# Editing a nanobody against a Bacteroidota four-helix bundle protein

The starting design was a 116-residue nanobody, modelled against the helices and N-terminal loop of a four-helix bundle protein from Bacteroidota. Every structure and binding outcome here was computed rather than measured.

Target sequence: MSFQDFTKLDVWIFARKVTNSIYTLTKKFPSSEQFGLTNQMRRCAVSVPSNIAEGCGRHTTKGKLVFFYISRGSLFELETQLYISLDQNFIDEIVFSEALEEIQASKKLLNGFINYFKKLEDGK

Starting nanobody: QLQLVESGGGLVQAGGSLRLSCTASGSSYSMGWFRQGPGKEREFVAVIYVDFGLTYYVDSVKGRFTISRDNAKNTLYLQMNSLKSEDTAVYYCAAGVNFFLFEKYWGKGTRVTVSS

The predicted pose of the binder on its target:
Amino acid sequence: MSFQDFTKLDVWIFARKVTNSIYTLTKKFPSSEQFGLTNQMRRCAVSVPSNIAEGCGRHTTKGKLVFFYISRGSLFELETQLYISLDQNFIDEIVFSEALEEIQASKKLLNGFINYFKKLEDGK
Amino acid sequence: QLQLVESGGGLVQAGGSLRLSCTASGSSYSMGWFRQGPGKEREFVAVIYVDFGLTYYVDSVKGRFTISRDNAKNTLYLQMNSLKSEDTAVYYCAAGVNFFLFEKYWGKGTRVTVSS
Repeated sequence: MSFQDFTKLDVWIFARKVTNSIYTLTKKFPSSEQFGLTNQMRRCAVSVPSNIAEGCGRHTTKGKLVFFYISRGSLFELETQLYISLDQNFIDEIVFSEALEEIQASKKLLNGFINYFKKLEDGK
Repeated sequence: QLQLVESGGGLVQAGGSLRLSCTASGSSYSMGWFRQGPGKEREFVAVIYVDFGLTYYVDSVKGRFTISRDNAKNTLYLQMNSLKSEDTAVYYCAAGVNFFLFEKYWGKGTRVTVSS
């Protein structure tokens, strides 16, 4: 099974969707956040699909997992930033709930993907 | 080999409803619906992930279409409400395995025609 064609993987496609959603919702943030939360959330969101693709390009299963773990860490960081966006009233409850559902979906898919490679590494 | 058989297509007036069914010969990682309108490329409509029940829809059908699954019967449903003429298409059932989105298993399609 080849994972080098990462653009067809659901985990990457959903991560890309999350990134697009973050760019859309952060367009409404105050200009004072240009170098604050807007910048941080966009960088974090881009990191999610980027590290999935990076892992797919790595030679060994251990090498792949390093980047898949970084991607998952970015999802957790992004989720935190989404809660902060709600707390600051930069987004409303509807926008928050929709984005959170997408982040949670990406976490589920990525956890399944990671678990597959963990089993390969364990010699199963 | 996973086999997918769609049913439930037909002619319906705009504003009406229709339910599509797809029976799978076995279990799959995910199941979904695509459609191909006249002169158009096949486009994604909706997906459900079997084990954790995640669903996702293309924006044009959100709030009007509902994807669901009967786990015991390996049967996928698409409830289509408030149908519009642009929903006219051949609807294809698809199934995903091995983390790839819908590359391997496709049904033969069921035609939905929405008349104005």

Numbering runs sequentially along each chain, without an antibody scheme, and all edits were to the binder.

Target Asp10 made hydrogen bonds with binder Tyr29 and Tyr49. The binder's third hypervariable loop, CDR3, paired backbone to backbone with the target, Phe99 with target Asp10 and Leu101 with target Lys8. Binder Phe52 and Leu54 rested on the helix carrying target Ala105, Lys108 and Leu109.

## Round 1: Tyr49 to Phe, Phe102 to Trp

Tyr49 hydrogen-bonded to target Asp10 and lay against Asp10 and Leu109, while Phe102 had no consistent partner. Following these edits, the predicted complex was far less stable, so the starting design remained the current lead. No reliable pose emerged. Phenylalanine lacks the hydroxyl that can donate a hydrogen bond to aspartate, a plausible part of the loss.

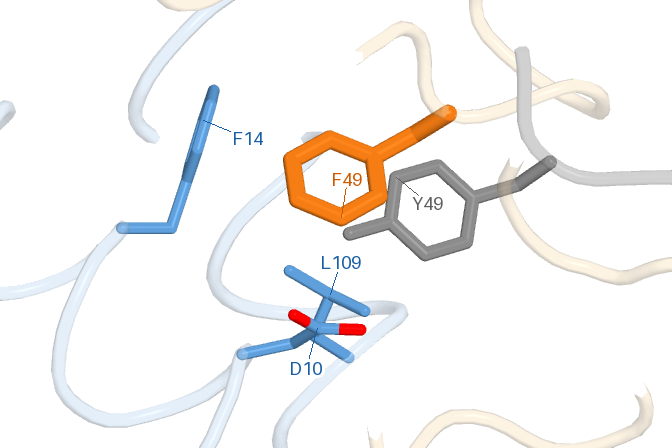
Tyr49 to Phe, with the old side chain gray, the new one orange, and target Asp10, Phe14 and Leu109 blue. Throughout, dashed lines are the polar contacts of just the one model drawn; some don't hold up in repeat predictions, and the text doesn't count them.

## Round 2: Tyr49 to Phe, Leu54 to Phe

The same edit beside target Asp10 was paired with a ring in place of Leu54, which touched target Ala105. With these edits, predicted binding went down. Phe49 still lay against target Asp10 and Leu109 but made no hydrogen bond. Phe54 met target Lys108, which binder Phe52 let go, and binder Leu101 reached target Phe14. The new packing apparently could not repay what was lost.

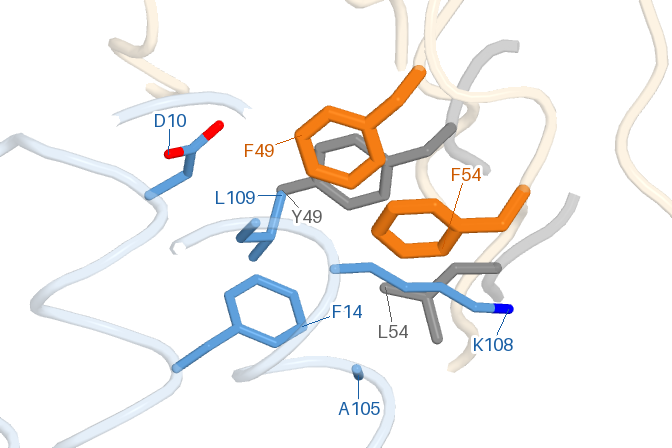
Tyr49 to Phe and Leu54 to Phe, with target Asp10, Ala105, Lys108 and Leu109.

## Round 3: Tyr49 to Phe, Leu101 to Val

Both old residues touched target Asp10, and Leu101 also met target Lys8 and Ile13. The computed outcome for engagement of the target was a loss. The variant could not be placed with confidence. Besides the missing hydroxyl, the shorter, beta-branched valine may have reached Ile13 less well.

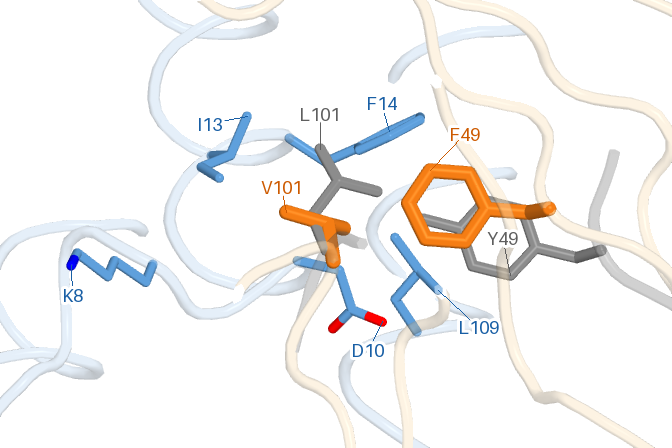
Tyr49 to Phe and Leu101 to Val, with target Lys8, Asp10, Ile13 and Leu109.

## Round 4: Tyr56 to Asn, Phe99 to Ile

Tyr56 leaned on target Phe14 and Lys17, and Phe99 on target Gly112, Phe113 and Tyr116. The predicted affinity conferred by these edits trailed far behind that of the current lead. The pose was uncertain, but removing two rings probably stripped packing from two separate patches.

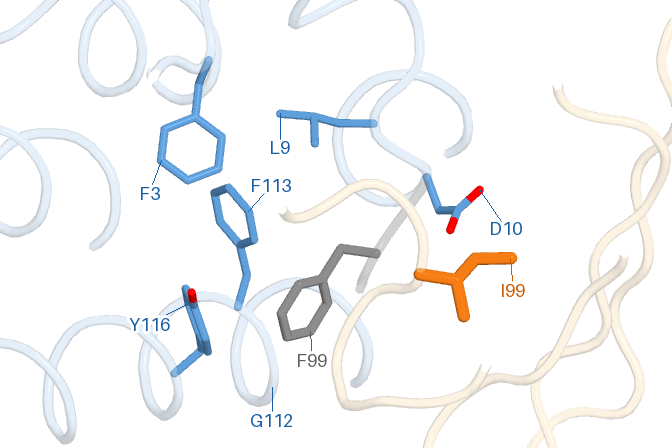
Phe99 to Ile, with target Gly112, Phe113 and Tyr116.

## Round 5: Phe99 to Leu, Phe100 to Tyr

Phe99 covered the aromatic patch around target Phe113, while Phe100 touched target Met1, Lys8 and Leu9. Judged against the current lead, the variant's modelled hold was far looser, with no dependable pose. Leucine may have covered the patch poorly, or the added hydroxyl may have lacked a partner.

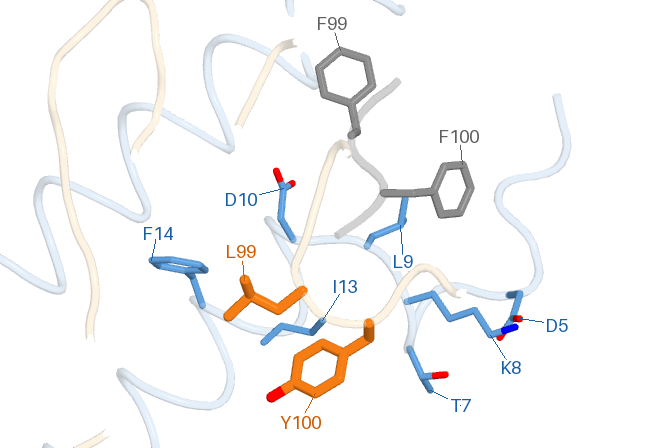
Phe99 to Leu and Phe100 to Tyr laid onto the earlier pose, with target Lys8, Leu9 and Asp10.

## Round 6: Tyr56 to Asp, Phe99 to Ser

Small polar side chains replaced the rings resting on target Phe14 and Phe113, respectively. Following these edits, the computed complex was much less stable, and its geometry was unresolved. Neither aspartate nor serine offers much nonpolar surface, so lost packing was again a likely cause.

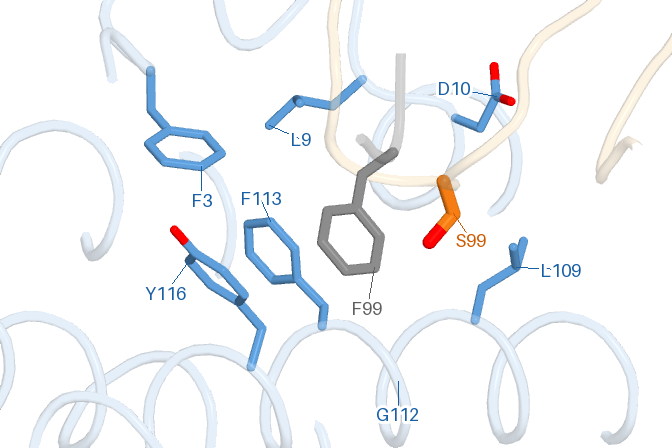
Phe99 to Ser, with target Asp10, Phe113 and Tyr116.

## Round 7: Phe99 to Asn, Phe102 to Trp

Phe99 held both the target's aromatic patch and the backbone of Asp10, whereas Phe102 made no lasting contact. With these edits, predicted binding went up, and the variant became the current lead.

The pose shifted. Asn99 only grazed target Phe3, and binder Phe100 took over the backbone bond to Asp10, leaving target Met1 to settle against Phe3, Phe113 and Tyr116. Trp102 replaced Leu101 as the backbone partner of target Lys8 and touched target Ile13. Elsewhere, binder Tyr29 lost its bond to Asp10, while binder Phe52, Leu54 and Tyr56 reached target Gly112, Lys108 and Glu102, respectively.

In effect, CDR3 had slipped by one residue. That kept a phenylalanine on the aromatic patch, which may explain why Phe99 could be spared this time. Neither edit could be credited alone.

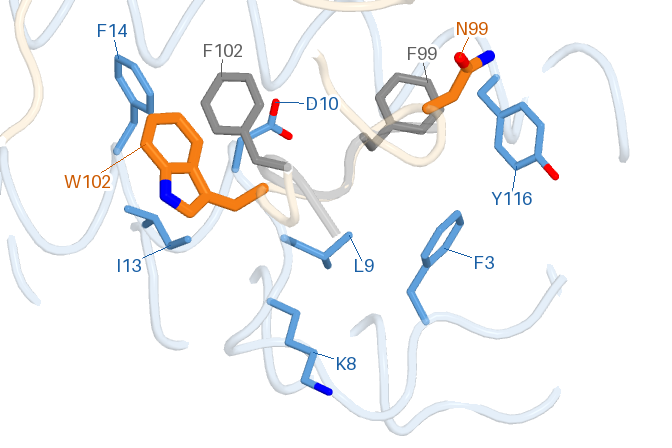
Phe99 to Asn and Phe102 to Trp, with target Phe3, Lys8, Asp10 and Ile13.

## Round 8: Tyr49 to Phe, Leu54 to Phe

In the new pose, Tyr49 still hydrogen-bonded to target Asp10, and Leu54 sat among target Ala105, Lys108 and Leu109. The predicted outcome for engagement was a large loss. No trustworthy pose was found. With binder Tyr29 no longer bonded to Asp10, the Tyr49 hydroxyl may have mattered more, and a ring at 54 may have crowded the helix.

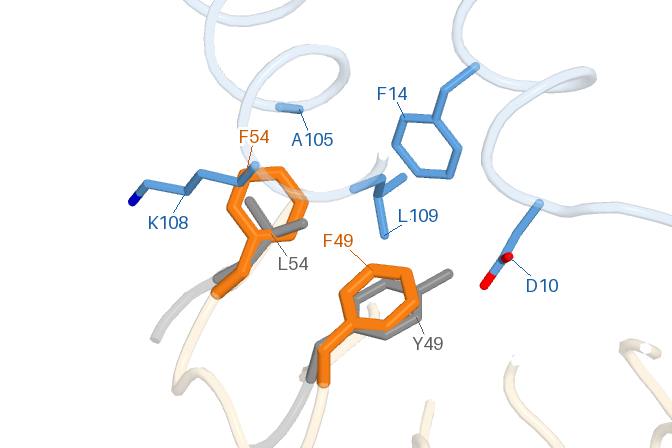
Leu54 to Phe and Tyr49 to Phe laid onto the earlier pose, with target Asp10, Ala105, Lys108 and Leu109.

## Round 9: Tyr49 to Phe, Phe52 to Leu

Tyr49 bonded to target Asp10, and Phe52 lay over target Leu109 and Gly112. The expected affinity of this pair fell far short of the current lead's. The binder's placement was uncertain. Glycine leaves a shallow spot on a helix that a flat ring can cover, so leucine may have compounded the loss of the hydroxyl.

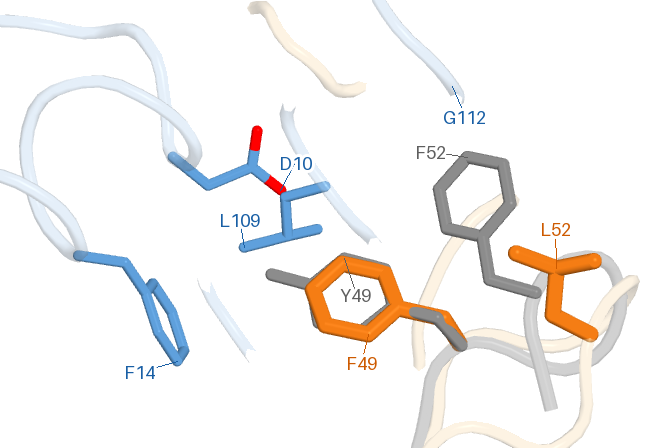
Tyr49 to Phe and Phe52 to Leu laid onto the earlier pose, with target Asp10, Leu109 and Gly112.

## Round 10: Tyr49 to Phe, Leu101 to Val

Tyr49 spanned target Asp10 and Leu109, while Leu101 now touched only target Lys8. Against the current lead, the variant's predicted hold was far looser, and no pose was convincing. Every pairing with Tyr49 to Phe had lost ground, which implicated the hydroxyl, although that edit was never made alone.

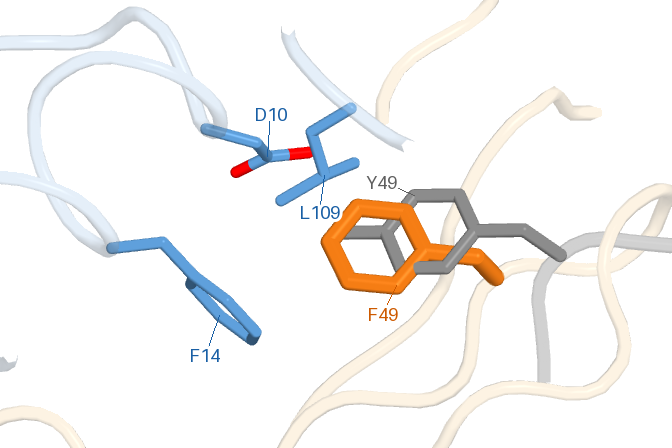
Tyr49 to Phe, with target Asp10, Phe14 and Leu109.

## Round 11: Phe100 to Leu, Leu101 to Tyr

Phe100 nestled among target Phe3, Phe113 and Tyr116, and Leu101 rested on target Lys8. Following these edits, the modelled complex was far less stable. There was no reliable pose to inspect, but taking a ring out of an aromatic cluster was a likely cost.

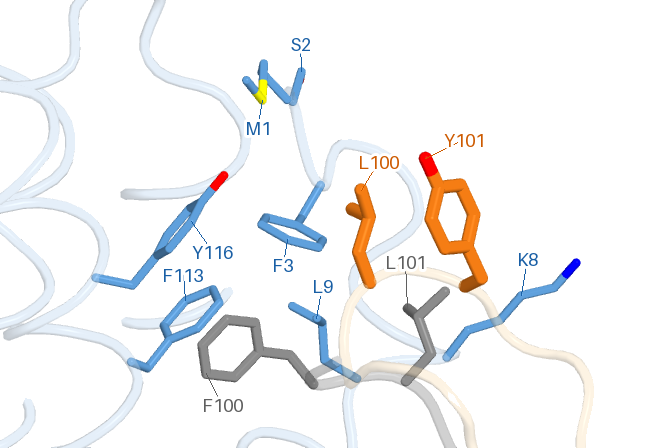
Phe100 to Leu and Leu101 to Tyr laid onto the earlier pose, with target Phe3, Lys8, Phe113 and Tyr116.

## Round 12: Phe52 to Tyr, Phe100 to Gly

Phe52 covered target Leu109 and Gly112, and Phe100 occupied the aromatic patch. With these edits, computed binding went down sharply, leaving the pose in doubt. Glycine probably emptied the patch and loosened the backbone paired with target Asp10. Any effect of the hydroxyl at 52 could not be separated from that.

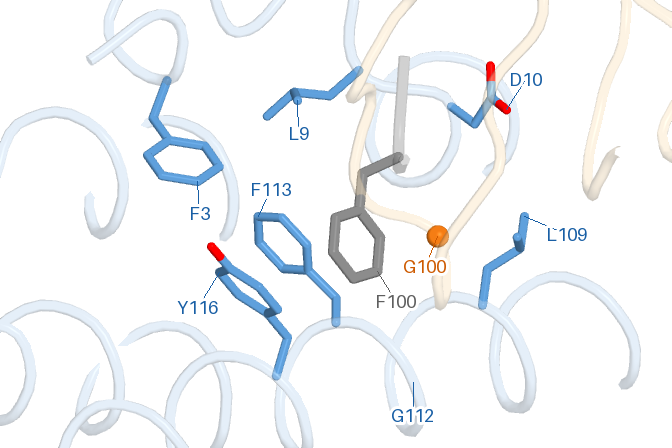
Phe100 to Gly, with target Phe3, Asp10, Phe113 and Tyr116.

## Round 13: Glu103 to Met, Lys104 to Asp

Neither old residue, at the end of CDR3, touched the target consistently. The predicted outcome for engagement was a large improvement, and both edits joined the current lead.

The new residues made no steady contact either. However, binder Tyr29 regained its hydrogen bond to target Asp10, and both Tyr29 and Trp102 now pressed against that aspartate. Binder Phe52 left target Gly112, and binder Tyr56 left target Lys17. Direct contacts did not explain the gain, though the edits may have altered the loop's preferred shape.

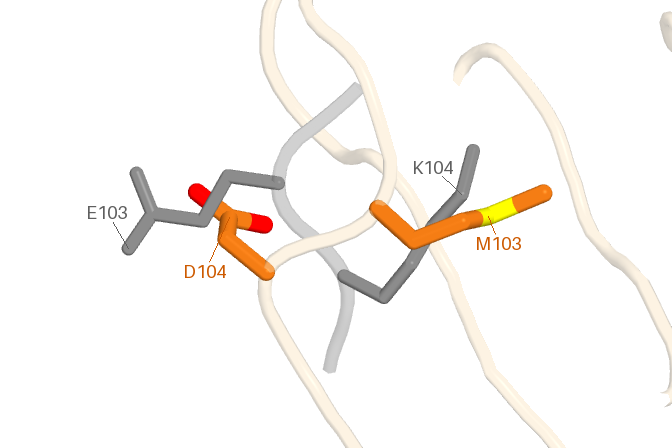
Glu103 to Met and Lys104 to Asp, with no target residue near enough to draw.

## Round 14: Gly96 to Ser, Leu101 to Tyr

Gly96 had no regular target partner, and Leu101 met only target Lys8. The predicted affinity conferred by these edits exceeded that of the current lead, and both were carried forward.

Tyr101 spread across target Phe3, Lys8 and Leu9, suggesting that a broad ring suited the N-terminal loop. Ser96 stayed off the interface but may have stiffened CDR3, so the credit could not be divided. The result also pointed to Phe100 to Leu as the likelier problem in round 11.

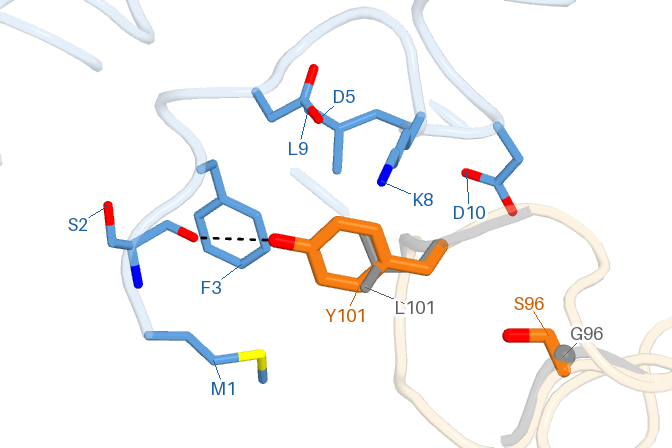
Leu101 to Tyr and Gly96 to Ser, with target Phe3, Lys8 and Leu9.

## Round 15: Tyr49 to Val, Phe100 to Asn

Both old residues hydrogen-bonded to target Asp10, with their rings on target Leu109 and the aromatic patch, respectively. Judged against the current lead, the variant's computed hold was much looser. No clear pose formed. Valine cannot replace the tyrosine's hydrogen bond, and polar asparagine was probably a poor match for the patch.

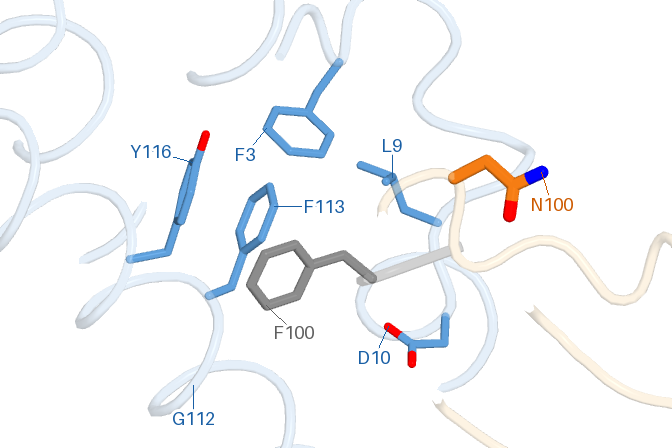
Phe100 to Asn laid onto the earlier pose, with target Phe3, Phe113 and Tyr116.

## Round 16: Val47 to Met, Phe52 to Asn

Val47 just brushed target Phe14, and Phe52 rested on target Leu109. Following these edits, the predicted complex was far less stable and could not be confidently arranged. The longer methionine may have crowded Phe14, or asparagine may have given up useful hydrophobic contact with Leu109.

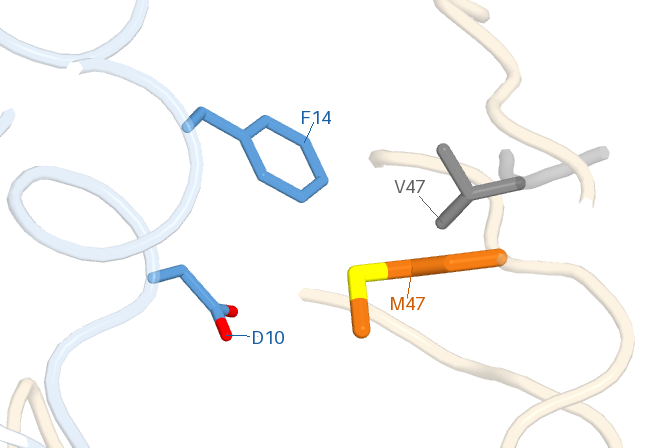
Val47 to Met, with target Asp10 and Phe14.

## Round 17: Tyr49 to Arg, Tyr101 to Phe

Tyr49 engaged target Asp10 and Leu109, and Tyr101 covered target Phe3, Lys8 and Leu9. With these edits, predicted binding dropped steeply, and the pose was unreliable. Arginine can pair with aspartate in principle, but it may not have fitted a space shaped around a ring. Losing the hydroxyl at 101 could also have contributed.

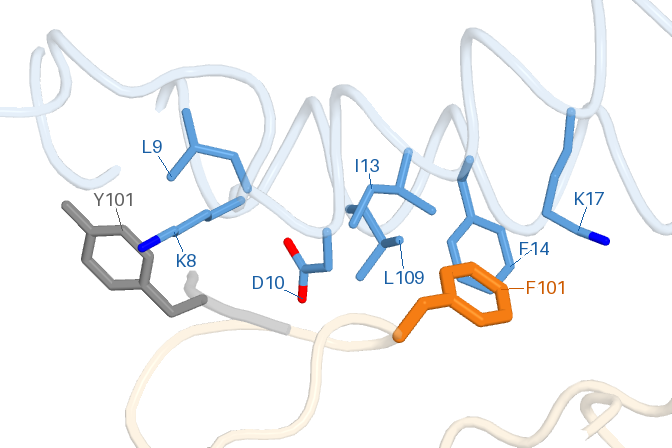
Tyr101 to Phe laid onto the earlier pose, with target Lys8, Leu9 and Asp10.

## Round 18: Phe52 to Leu, Phe100 to Leu

Phe52 touched target Leu109, and Phe100 touched target Phe3, Phe113 and Tyr116. The modelled outcome for engagement was a large loss.

Leu52 still met Leu109. Leu100 kept the backbone bond to target Asp10 and the contacts with Phe113 and Tyr116, trading target Phe3 for Met1 and Phe117. Binder Asn99 reached target Tyr116, but binder Tyr29 came away from Asp10, and binder Tyr56 lost a hydrogen bond to target Glu102. Hydrophobicity alone seemed insufficient, perhaps because the rings also positioned the binder for hydrogen bonds elsewhere.

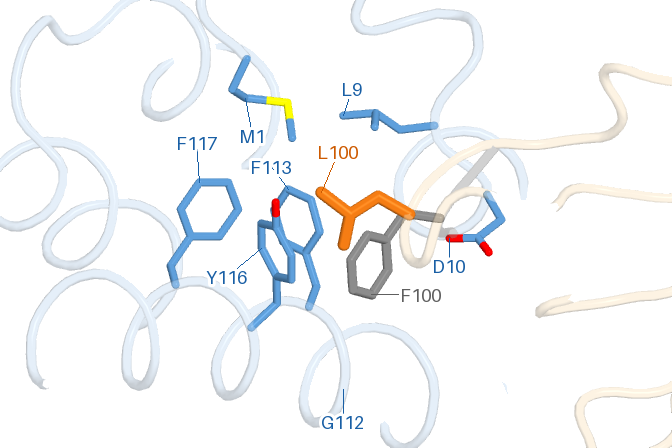
Phe100 to Leu, with target Met1, Phe113, Tyr116 and Phe117.

## The final design

The best design was that of round 14, predicted to bind far better than the start, with a confidently modelled interface. It carried Gly96 to Ser, Phe99 to Asn, Leu101 to Tyr, Phe102 to Trp, Glu103 to Met and Lys104 to Asp.

Final sequence: QLQLVESGGGLVQAGGSLRLSCTASGSSYSMGWFRQGPGKEREFVAVIYVDFGLTYYVDSVKGRFTISRDNAKNTLYLQMNSLKSEDTAVYYCAASVNNFYWMDYWGKGTRVTVSS

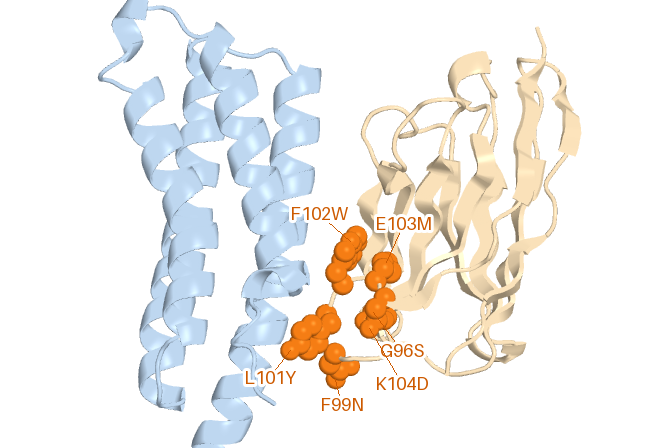
The final complex, with the target pale blue, the binder pale orange and side chains that differ from the start as orange spheres.

## What this target wants from a binder

The predictions favored a binder that surrounds target Asp10, with hydrogen bonds from tyrosines at binder positions 29 and 49 and from the backbone at 100. They also favored an aromatic run in CDR3: Phe100 against target Phe3, Phe113 and Tyr116, Tyr101 across the target's N-terminal loop, and Trp102 against target Ile13 and Phe14, its backbone paired with target Lys8. Ser96, Asn99, Met103 and Asp104 accompanied this arrangement and may support it indirectly.

Along the target's helices, the preferred design kept hydrophobic Phe52 and Leu54 on target Leu109, and Tyr56 between target Phe14 and Glu102. Binder Lys62 formed a salt bridge with target Glu101, and binder Asp59 sat near the like-charged target Glu98, but neither position was tested.

Because all edits came in pairs, the cautions are inferences. The predictions disfavored replacing Tyr49, even with phenylalanine, as well as replacing Phe52, enlarging Leu54 or shrinking Tyr56 to a small polar residue. They also argued against removing the phenylalanine on the target's aromatic patch unless a neighbouring ring could take its place.